Interviewer: A phenylalanine on one of the target's helices sits amid the site this nanobody faces. The target is an archaeal DUF3786 domain-containing protein: MLEDSCGRLLVYISSMSKRKERLKTVSTAVEKTARMLNLDVEVIALKNVNVPIYVYYKDGESEPVPIYCDREREDSTEKVCTALRSMMFVLSFHPKYSALRKIRKEIIRFS

The starting nanobody, numbered sequentially like the target, is: QVQLQESGGGLVQAGGSLRLSCAASGNTESIRIMGWYRQAPGKEREFVAAISRAGNTEYADSVKGRFTISRDNAKNTVYLQMNSLKPEDTAVYYCASNFRSYWGQGTQVTVSS

Predicted starting complex, target first:
């Protein structure tokens, strides 16, 4: 049975960004990761700025926590996926993010 | 780039012990998690154990209580202590960083009855 309340991934994008290929790569990785872990995805557009792409994790009871910042152009979709999963694995041991503990086994699965 | 080198595999009788090592080199600052996966002949690769930089661990149910993962951060090395080995533990054991971002070449563990 799926746990629909395990949280969401927040993707912050900049309207003035010159990194459109990175947006596609990061968004693909976030959507794939969210689907595998049954998380929601929310995209937040920041107007009139040019900052790196950020990804945050949020459950309904905690402040969003940053889990990825896309400063490197070399990360493939697969590397972004594993970066997201590895950070969420680490967070799953923090009492503040107990919802991640419930899906820790899914986070660590091979695929 | 991260490079991983496993060692410590071999042949052991059921009930015996082995200790696997995995040394990481290259851009080790990027590694948050190191772990072990295994693949038996004709089977899918499966998770065995993982350890975070902070020392938090997770194990597959099939190895809990028998296997212990540990790390030496100064050497960028993780270890898998395998006790009470069973024939079903026979597999190629792979070290991996950040789940499957980088892999070692694998080391064979064979447990005879």
């Amino acid at each position: 049975m799926l746990e629909d309340s395990c949280g969401r991934l927040l993707v912050y994008i900049s309207s003035m960004s010159k990194r459109k290929e990175r947006l596609k790569t990061v968004s693909t990785a976030v959507e794939k990761t969210a689907r595998m872990l049954n998380l929601d995805v929310e995209v937040i557009a920041l107007k009139n700025v040019n900052v790196p792409i950020y990804v945050y994790y949020k459950d309904g009871e905690s402040e969003p926590v940053p889990i990825y910042c896309d400063r490197e152009r070399e990360d493939s979709t697969e590397k972004v996926c594993t970066a997201l999963r590895s950070m969420m694995f680490v967070l799953s041991f923090h009492p503040k993010y107990s919802a991640l503990r419930k899906i820790r086994k899914e986070i660590i699965r091979f695929s | 780039q991260v490079q991983l080198q496993e060692s410590g595999g071999g042949l052991v009788q059921a009930g015996g012990s082995l200790r696997l090592s995995c040394a990481a080199s290259g851009n080790t600052e990027s590694i948050r998690i190191m772990g072990w996966y295994r693949q038996a002949p004709g089977k899918e690769r499966e998770f065995v154990a993982a350890i975070s930089r902070a020392g938090n661990t997770e194990y597959a149910d099939s190895v809990k209580g028998r296997f212990t993962i540990s790390r030496d951060n100064a050497k960028n090395t993780v270890y898998l202590q395998m006790n009470s080995l069973k024939p079903e533990d026979t597999a190629v054991y792979y070290c991996a960083s950040n789940f499957r971002s980088y892999w070692g070449q694998g080391t064979q563990v064979t447990v005879s009855s």

What is our evidence?

Designer: Every structure and every effect on binding here is computed, not measured.

Interviewer: What do the nanobody substitutions Glu58→Asn and Arg100→Phe do?

Designer: Glu58 in CDR2 forms a salt bridge with target Arg104, and Arg100 in CDR3 with target Glu78. Predicted affinity falls sharply, and no reliable pose emerges. Losing those charge pairs may be responsible, but the substitutions can't be judged separately.

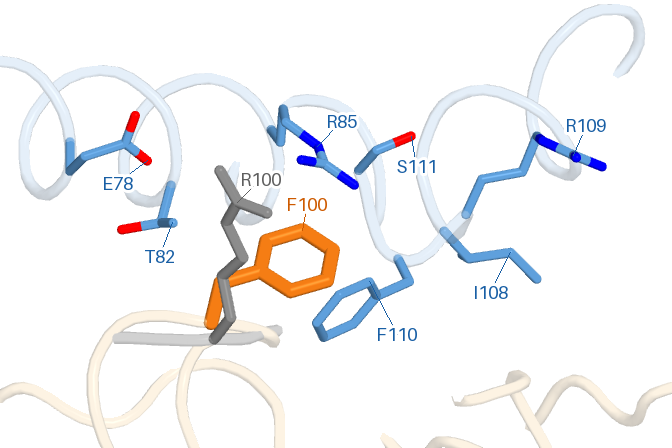
Arg100→Phe laid onto the earlier pose near target Glu78 and Arg85, with the old side chain gray, the new orange and target residues blue. Throughout, dashed lines are the polar contacts of just the one model drawn; the description keeps to bonds found in a majority of the models.

Interviewer: And Ile33→Val, Asn56→Phe and Glu58→Asp?

Designer: Ile33 in CDR1 rests on target Ser86 and Phe89, and Asn56 in CDR2 on target Phe93. Besides its bridge, Glu58 touches target Phe89 and Ile108. This variant comes out far behind in the prediction, its placement uncertain. The shorter aspartate may not reach its partner.

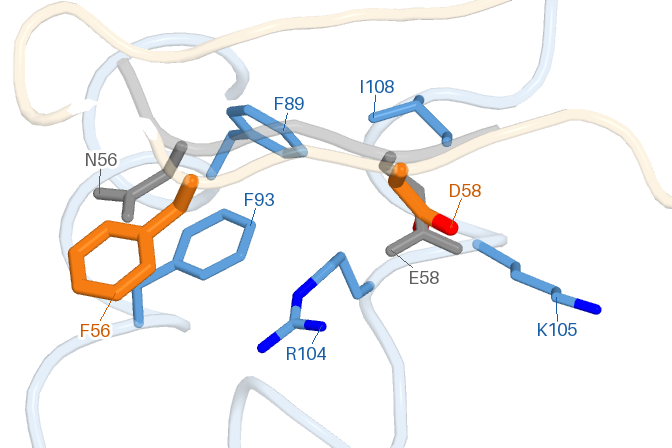
Glu58→Asp and Asn56→Phe near target Phe89, Phe93 and Arg104.

Interviewer: What about Tyr59→Phe with Asn98→Thr?

Designer: Tyr59 in CDR2 has no lasting target contact, while Asn98 in CDR3 lies against target Ser86. Predicted affinity is much lower, and without a dependable pose the cause is unclear.

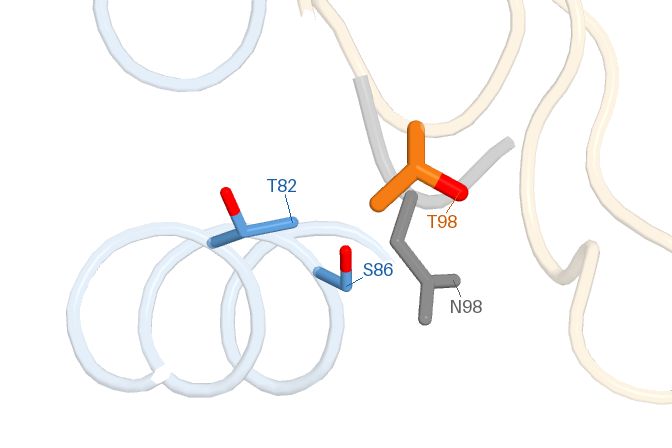
Asn98→Thr beside target Thr82 and Ser86.

Interviewer: And Ile33→Val alone?

Designer: That trims the side chain facing target Ser86 and Phe89. Predicted affinity rises, making this the best design so far. Valine keeps both partners, and binder Tyr102 loses its hydrogen bond to target Lys79, so the contacts don't explain the gain.

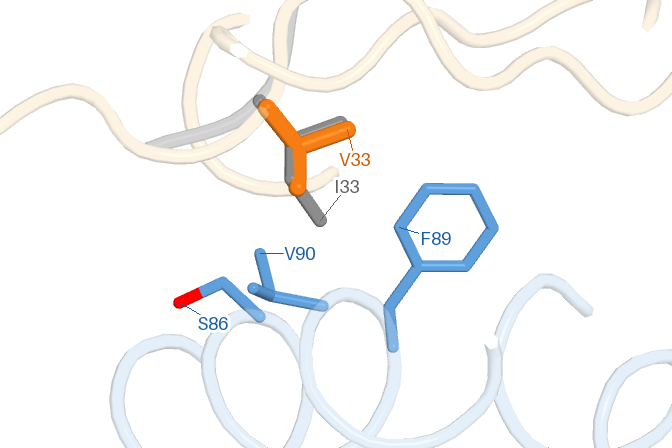
Ile33→Val facing target Ser86, Phe89 and Val90.

Interviewer: Building on that, Arg32→Leu and Phe99→Ala?

Designer: Arg32 in CDR1 hydrogen-bonds to target Ser86 and touches Met87. Phe99 in CDR3 nestles among target Arg85, Ser86, Phe89, Ile107 and Ile108. Predicted affinity decreases. Leucine touches only target Met87, and alanine only Thr82. Small gains elsewhere probably can't make up for the missing ring, though both substitutions may contribute.

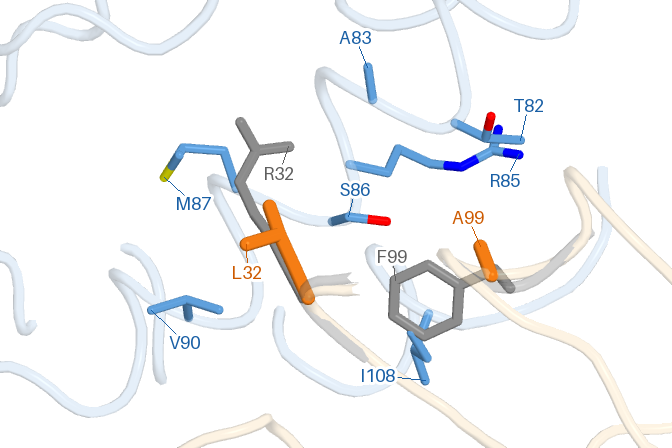
Phe99→Ala and Arg32→Leu near target Thr82, Ser86 and Met87.

Interviewer: How does Arg32→Trp fare?

Designer: The variant replaces the arginine lying on target Ser86 and Met87, and is expected to be a weaker binder. Tryptophan keeps only Met87, and binder Tyr37 loses a hydrogen bond to the backbone of target Ile108. A bulky ring may fit poorly here.

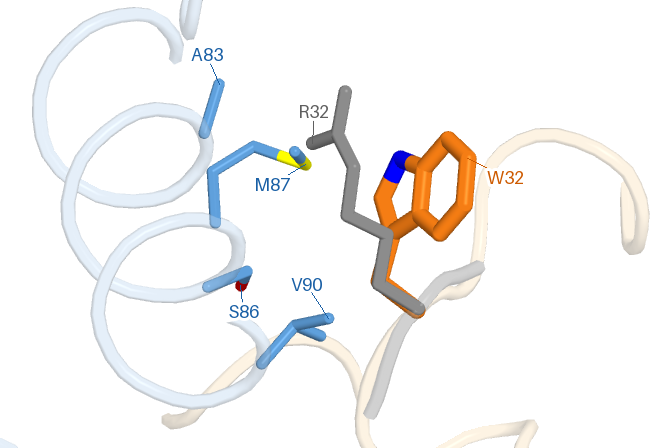
Arg32→Trp beside target Ser86, Met87 and Val90.

Interviewer: And Arg100→Lys?

Designer: Arg100 pairs with target Glu78 and hydrogen-bonds to the backbone of Ser111, but lies near the target's positive Lys32 and Arg85. Predicted affinity is about the same, so arginine stays. Lysine preserves both the bridge and the hydrogen bond, and also touches target Thr82 and Phe110.

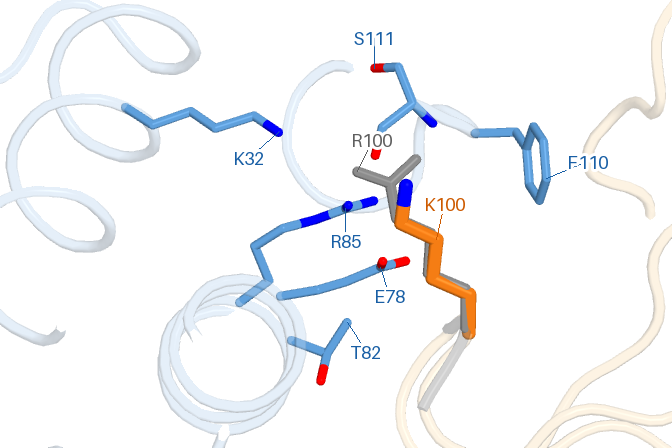
Arg100→Lys among target Glu78, Arg85 and Ser111.

Interviewer: What of Asn98→Gly, Phe99→Ile and Arg100→Leu together?

Designer: This CDR3 stretch reaches target Ser86, Phe89 and Glu78, among others. Predicted affinity falls steeply, with no trustworthy pose. Glycine may loosen the loop just as it loses a ring and a charge.

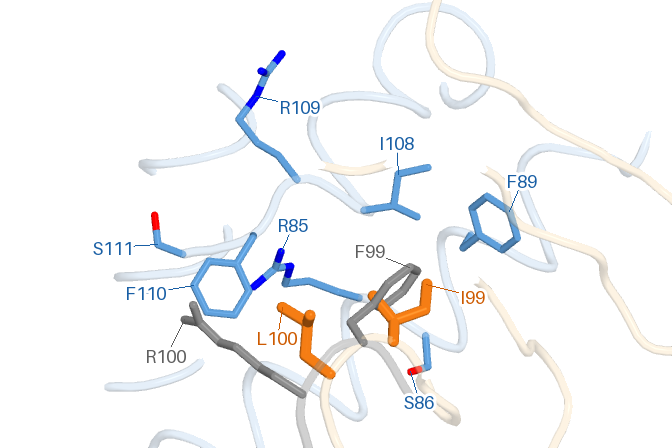
Phe99→Ile and Arg100→Leu near target Arg85, Phe89 and Phe110.

Interviewer: Then Val33→Leu, Asn56→Asp and Arg100→Leu?

Designer: Val33 meets target Ser86 and Phe89, Asn56 meets target Phe93, and Arg100 bridges to target Glu78. The variant is expected to be a much weaker binder and can't be placed reliably. Leucine might crowd position 33, but nothing isolates that.

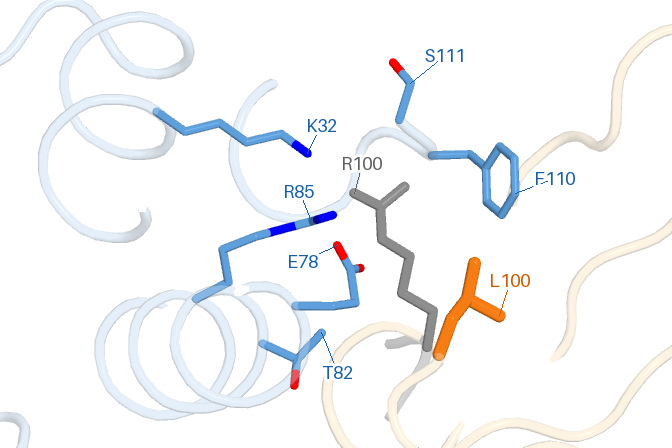
Arg100→Leu laid onto the earlier pose near target Glu78, Arg85 and Ser111.

Interviewer: What does Phe99→Asp do?

Designer: The ring sits against target Phe89, Ile107 and Ile108, with Arg85 alongside. Predicted affinity decreases greatly, and no settled pose remains. Despite the nearby arginine, this largely hydrophobic patch seems to need a large nonpolar partner, and burying a carboxylate is costly.

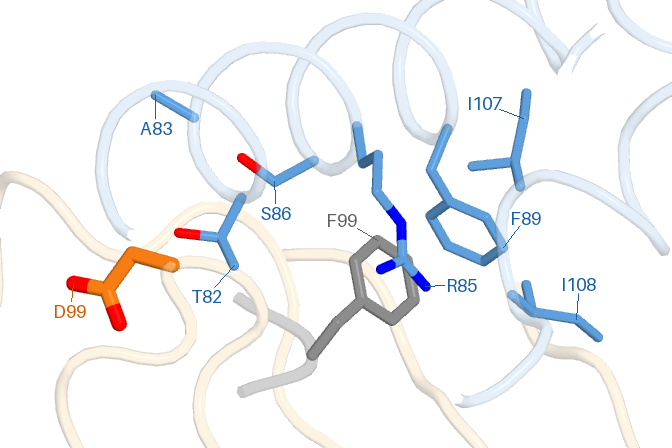
Phe99→Asp laid onto the earlier pose among target Arg85, Phe89, Ile107 and Ile108.

Interviewer: And Arg100→Phe with Ser101→Thr?

Designer: Arg100 holds its bridge to target Glu78, while Ser101 touches target Lys79 and hydrogen-bonds to Thr82. Predicted affinity is essentially unchanged, and neither substitution is kept. Threonine retains the hydrogen bond, and phenylalanine lies against target Thr82, Arg85 and Phe110, perhaps offsetting the lost bridge. That casts suspicion on Glu58→Asn in the first variant.

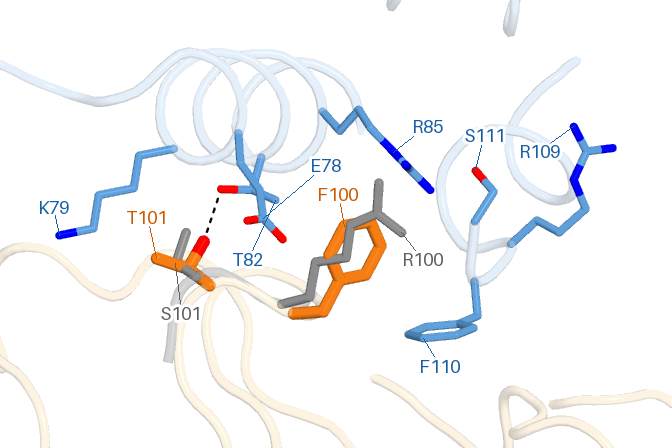
Arg100→Phe and Ser101→Thr near target Thr82, Arg85 and Phe110.

Interviewer: How about Arg32→Leu, Asn56→Asp and Thr57→Ala?

Designer: Arg32 contacts target Ser86 and Met87. Asn56 rests on target Phe93, which Thr57 only grazes. Predicted affinity increases, and all three carry forward. Leucine covers the same partners without the hydrogen bond, positions 56 and 57 keep their contacts, and binder Tyr37 loses its bond to target Ile108. Less positive charge may suit a site rich in lysine and arginine, but no single substitution earns the credit.

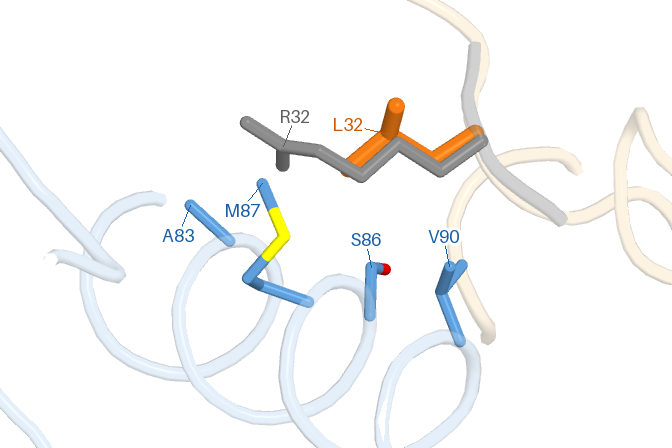
Arg32→Leu beside target Ser86 and Met87.

Interviewer: From there, Leu32→Phe, Ala57→Val and Arg100→Met?

Designer: Leu32 covers target Ser86 and Met87, Ala57 brushes target Phe93, and Arg100 reaches target Glu78, Phe110 and Ser111. Predicted affinity is far lower. Phenylalanine merely skims target Val90, valine still brushes Phe93, and methionine finds no stable partner. Binder Trp103 also leaves target Phe110. A ring at 32 may again fit badly, though the blame could be shared.

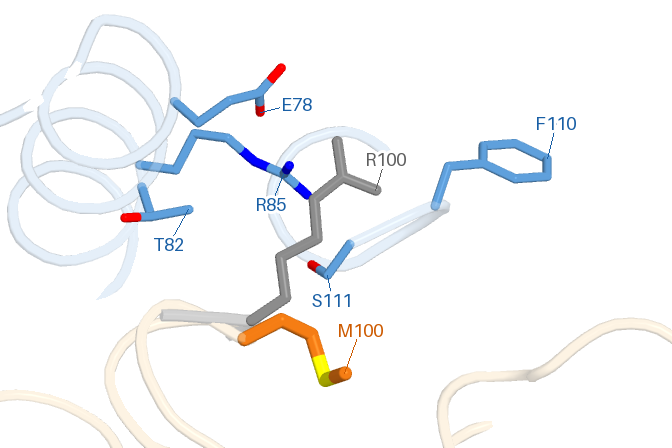
Arg100→Met near target Glu78, Phe110 and Ser111.

Interviewer: And Ala50→Lys, Ile51→Gln and Ser101→Tyr?

Designer: Ala50 and Ile51 in CDR2 lightly touch target Phe89, and Ser101 hydrogen-bonds to target Thr82. The variant comes out far behind in the prediction, with no convincing pose. A charge beside that ring, or extra bulk at 101, could be the cause.

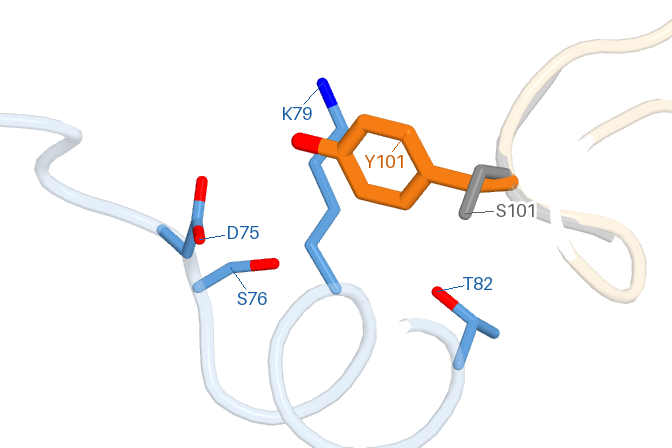
Ser101→Tyr laid onto the earlier pose near target Lys79 and Thr82.

Interviewer: What about Ser52→Ile and Ser101→Glu?

Designer: Ser52 in CDR2 touches target Phe89, and Ser101 has its bond to target Thr82. Predicted affinity is higher, so this becomes the best design so far. Isoleucine spans target Phe89, Val90 and Phe93, while glutamate only grazes Lys79 and Thr82. Binder Tyr37 and Trp103 lose target Phe110, and Arg100 is no longer near target Lys32. Wider hydrophobic coverage is a plausible reason, though the substitutions come as a pair.

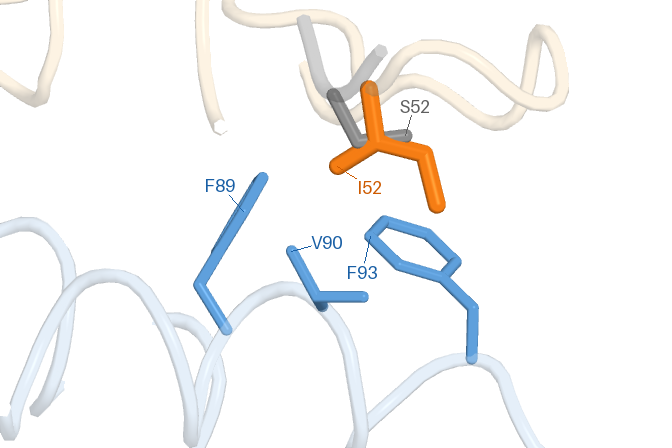
Ser52→Ile facing target Phe89, Val90 and Phe93.

Interviewer: What happens with Asp56→Val and Ala57→Phe?

Designer: Asp56 rests against target Phe93, which Ala57 only just reaches. Predicted affinity decreases sharply, and the nanobody's position is left in doubt. The added bulk may crowd that ring, or the lost negative charge may matter.

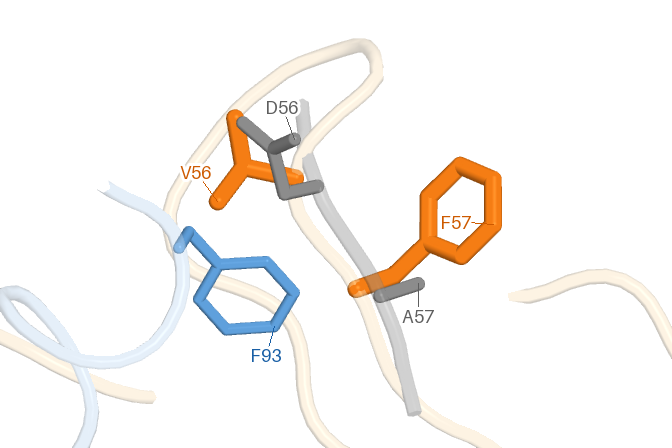
Asp56→Val and Ala57→Phe beside target Phe93.

Interviewer: And Ile52→Lys?

Designer: Isoleucine lies across target Phe89, Val90 and Phe93. Predicted affinity falls a long way. Lysine reaches the same residues, so the likely problem is chemistry: its charge is poorly solvated against a nonpolar surface. Binder Arg100 also ends up near the like charge of target Lys32 again.

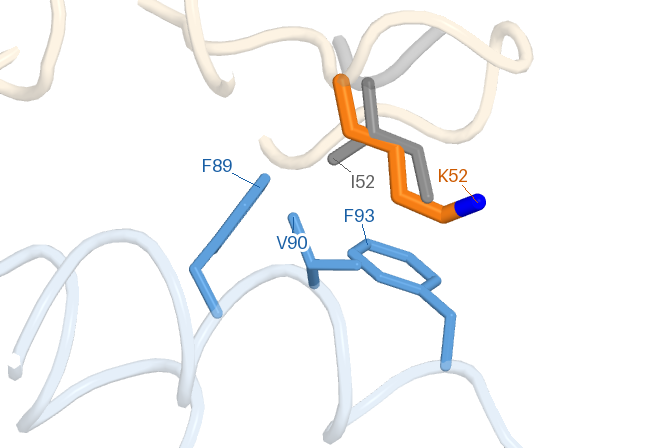
Ile52→Lys facing target Phe89, Val90 and Phe93.

Interviewer: Which design is best overall?

Designer: The one carrying Arg32→Leu, Ile33→Val, Ser52→Ile, Asn56→Asp, Thr57→Ala and Ser101→Glu. Its predicted affinity is far higher than the starting nanobody's, and its interface is modelled with confidence. Its sequence is: QVQLQESGGGLVQAGGSLRLSCAASGNTESILVMGWYRQAPGKEREFVAAIIRAGDAEYADSVKGRFTISRDNAKNTVYLQMNSLKPEDTAVYYCASNFREYWGQGTQVTVSS

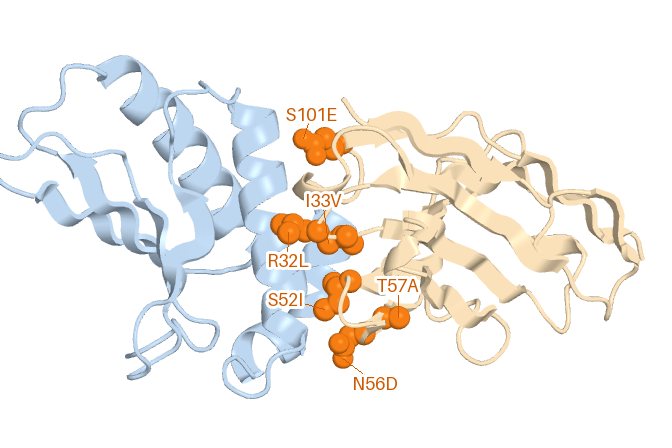
The whole final complex, with the target pale blue, the binder pale orange and the side chains that differ from the start as orange spheres.

Interviewer: So what does this target want from a binder?

Designer: The predictions favor nonpolar cover around target Phe89, the phenylalanine at the heart of the site. On the binder, that means an aromatic ring at 99, isoleucine at 52 and a compact valine at 33, with Leu32 against target Ser86 and Met87 and framework Phe47 against target Ile108.

Around that patch they favor acidic partners for the target's positive charges: binder Glu58 pairs with target Arg104, and binder Asp61 with target Lys105. Binder position 100 looks more tolerant. Arginine or lysine bridges to target Glu78, and phenylalanine does about as well when accompanied by Thr101.

The clearest things to avoid in the binder, according to the predictions, are aspartate at 99, lysine at 52 and tryptophan at 32. Shortening Glu58 or putting rings at 56 or 57 also looks unfavorable, though those substitutions appear only alongside others.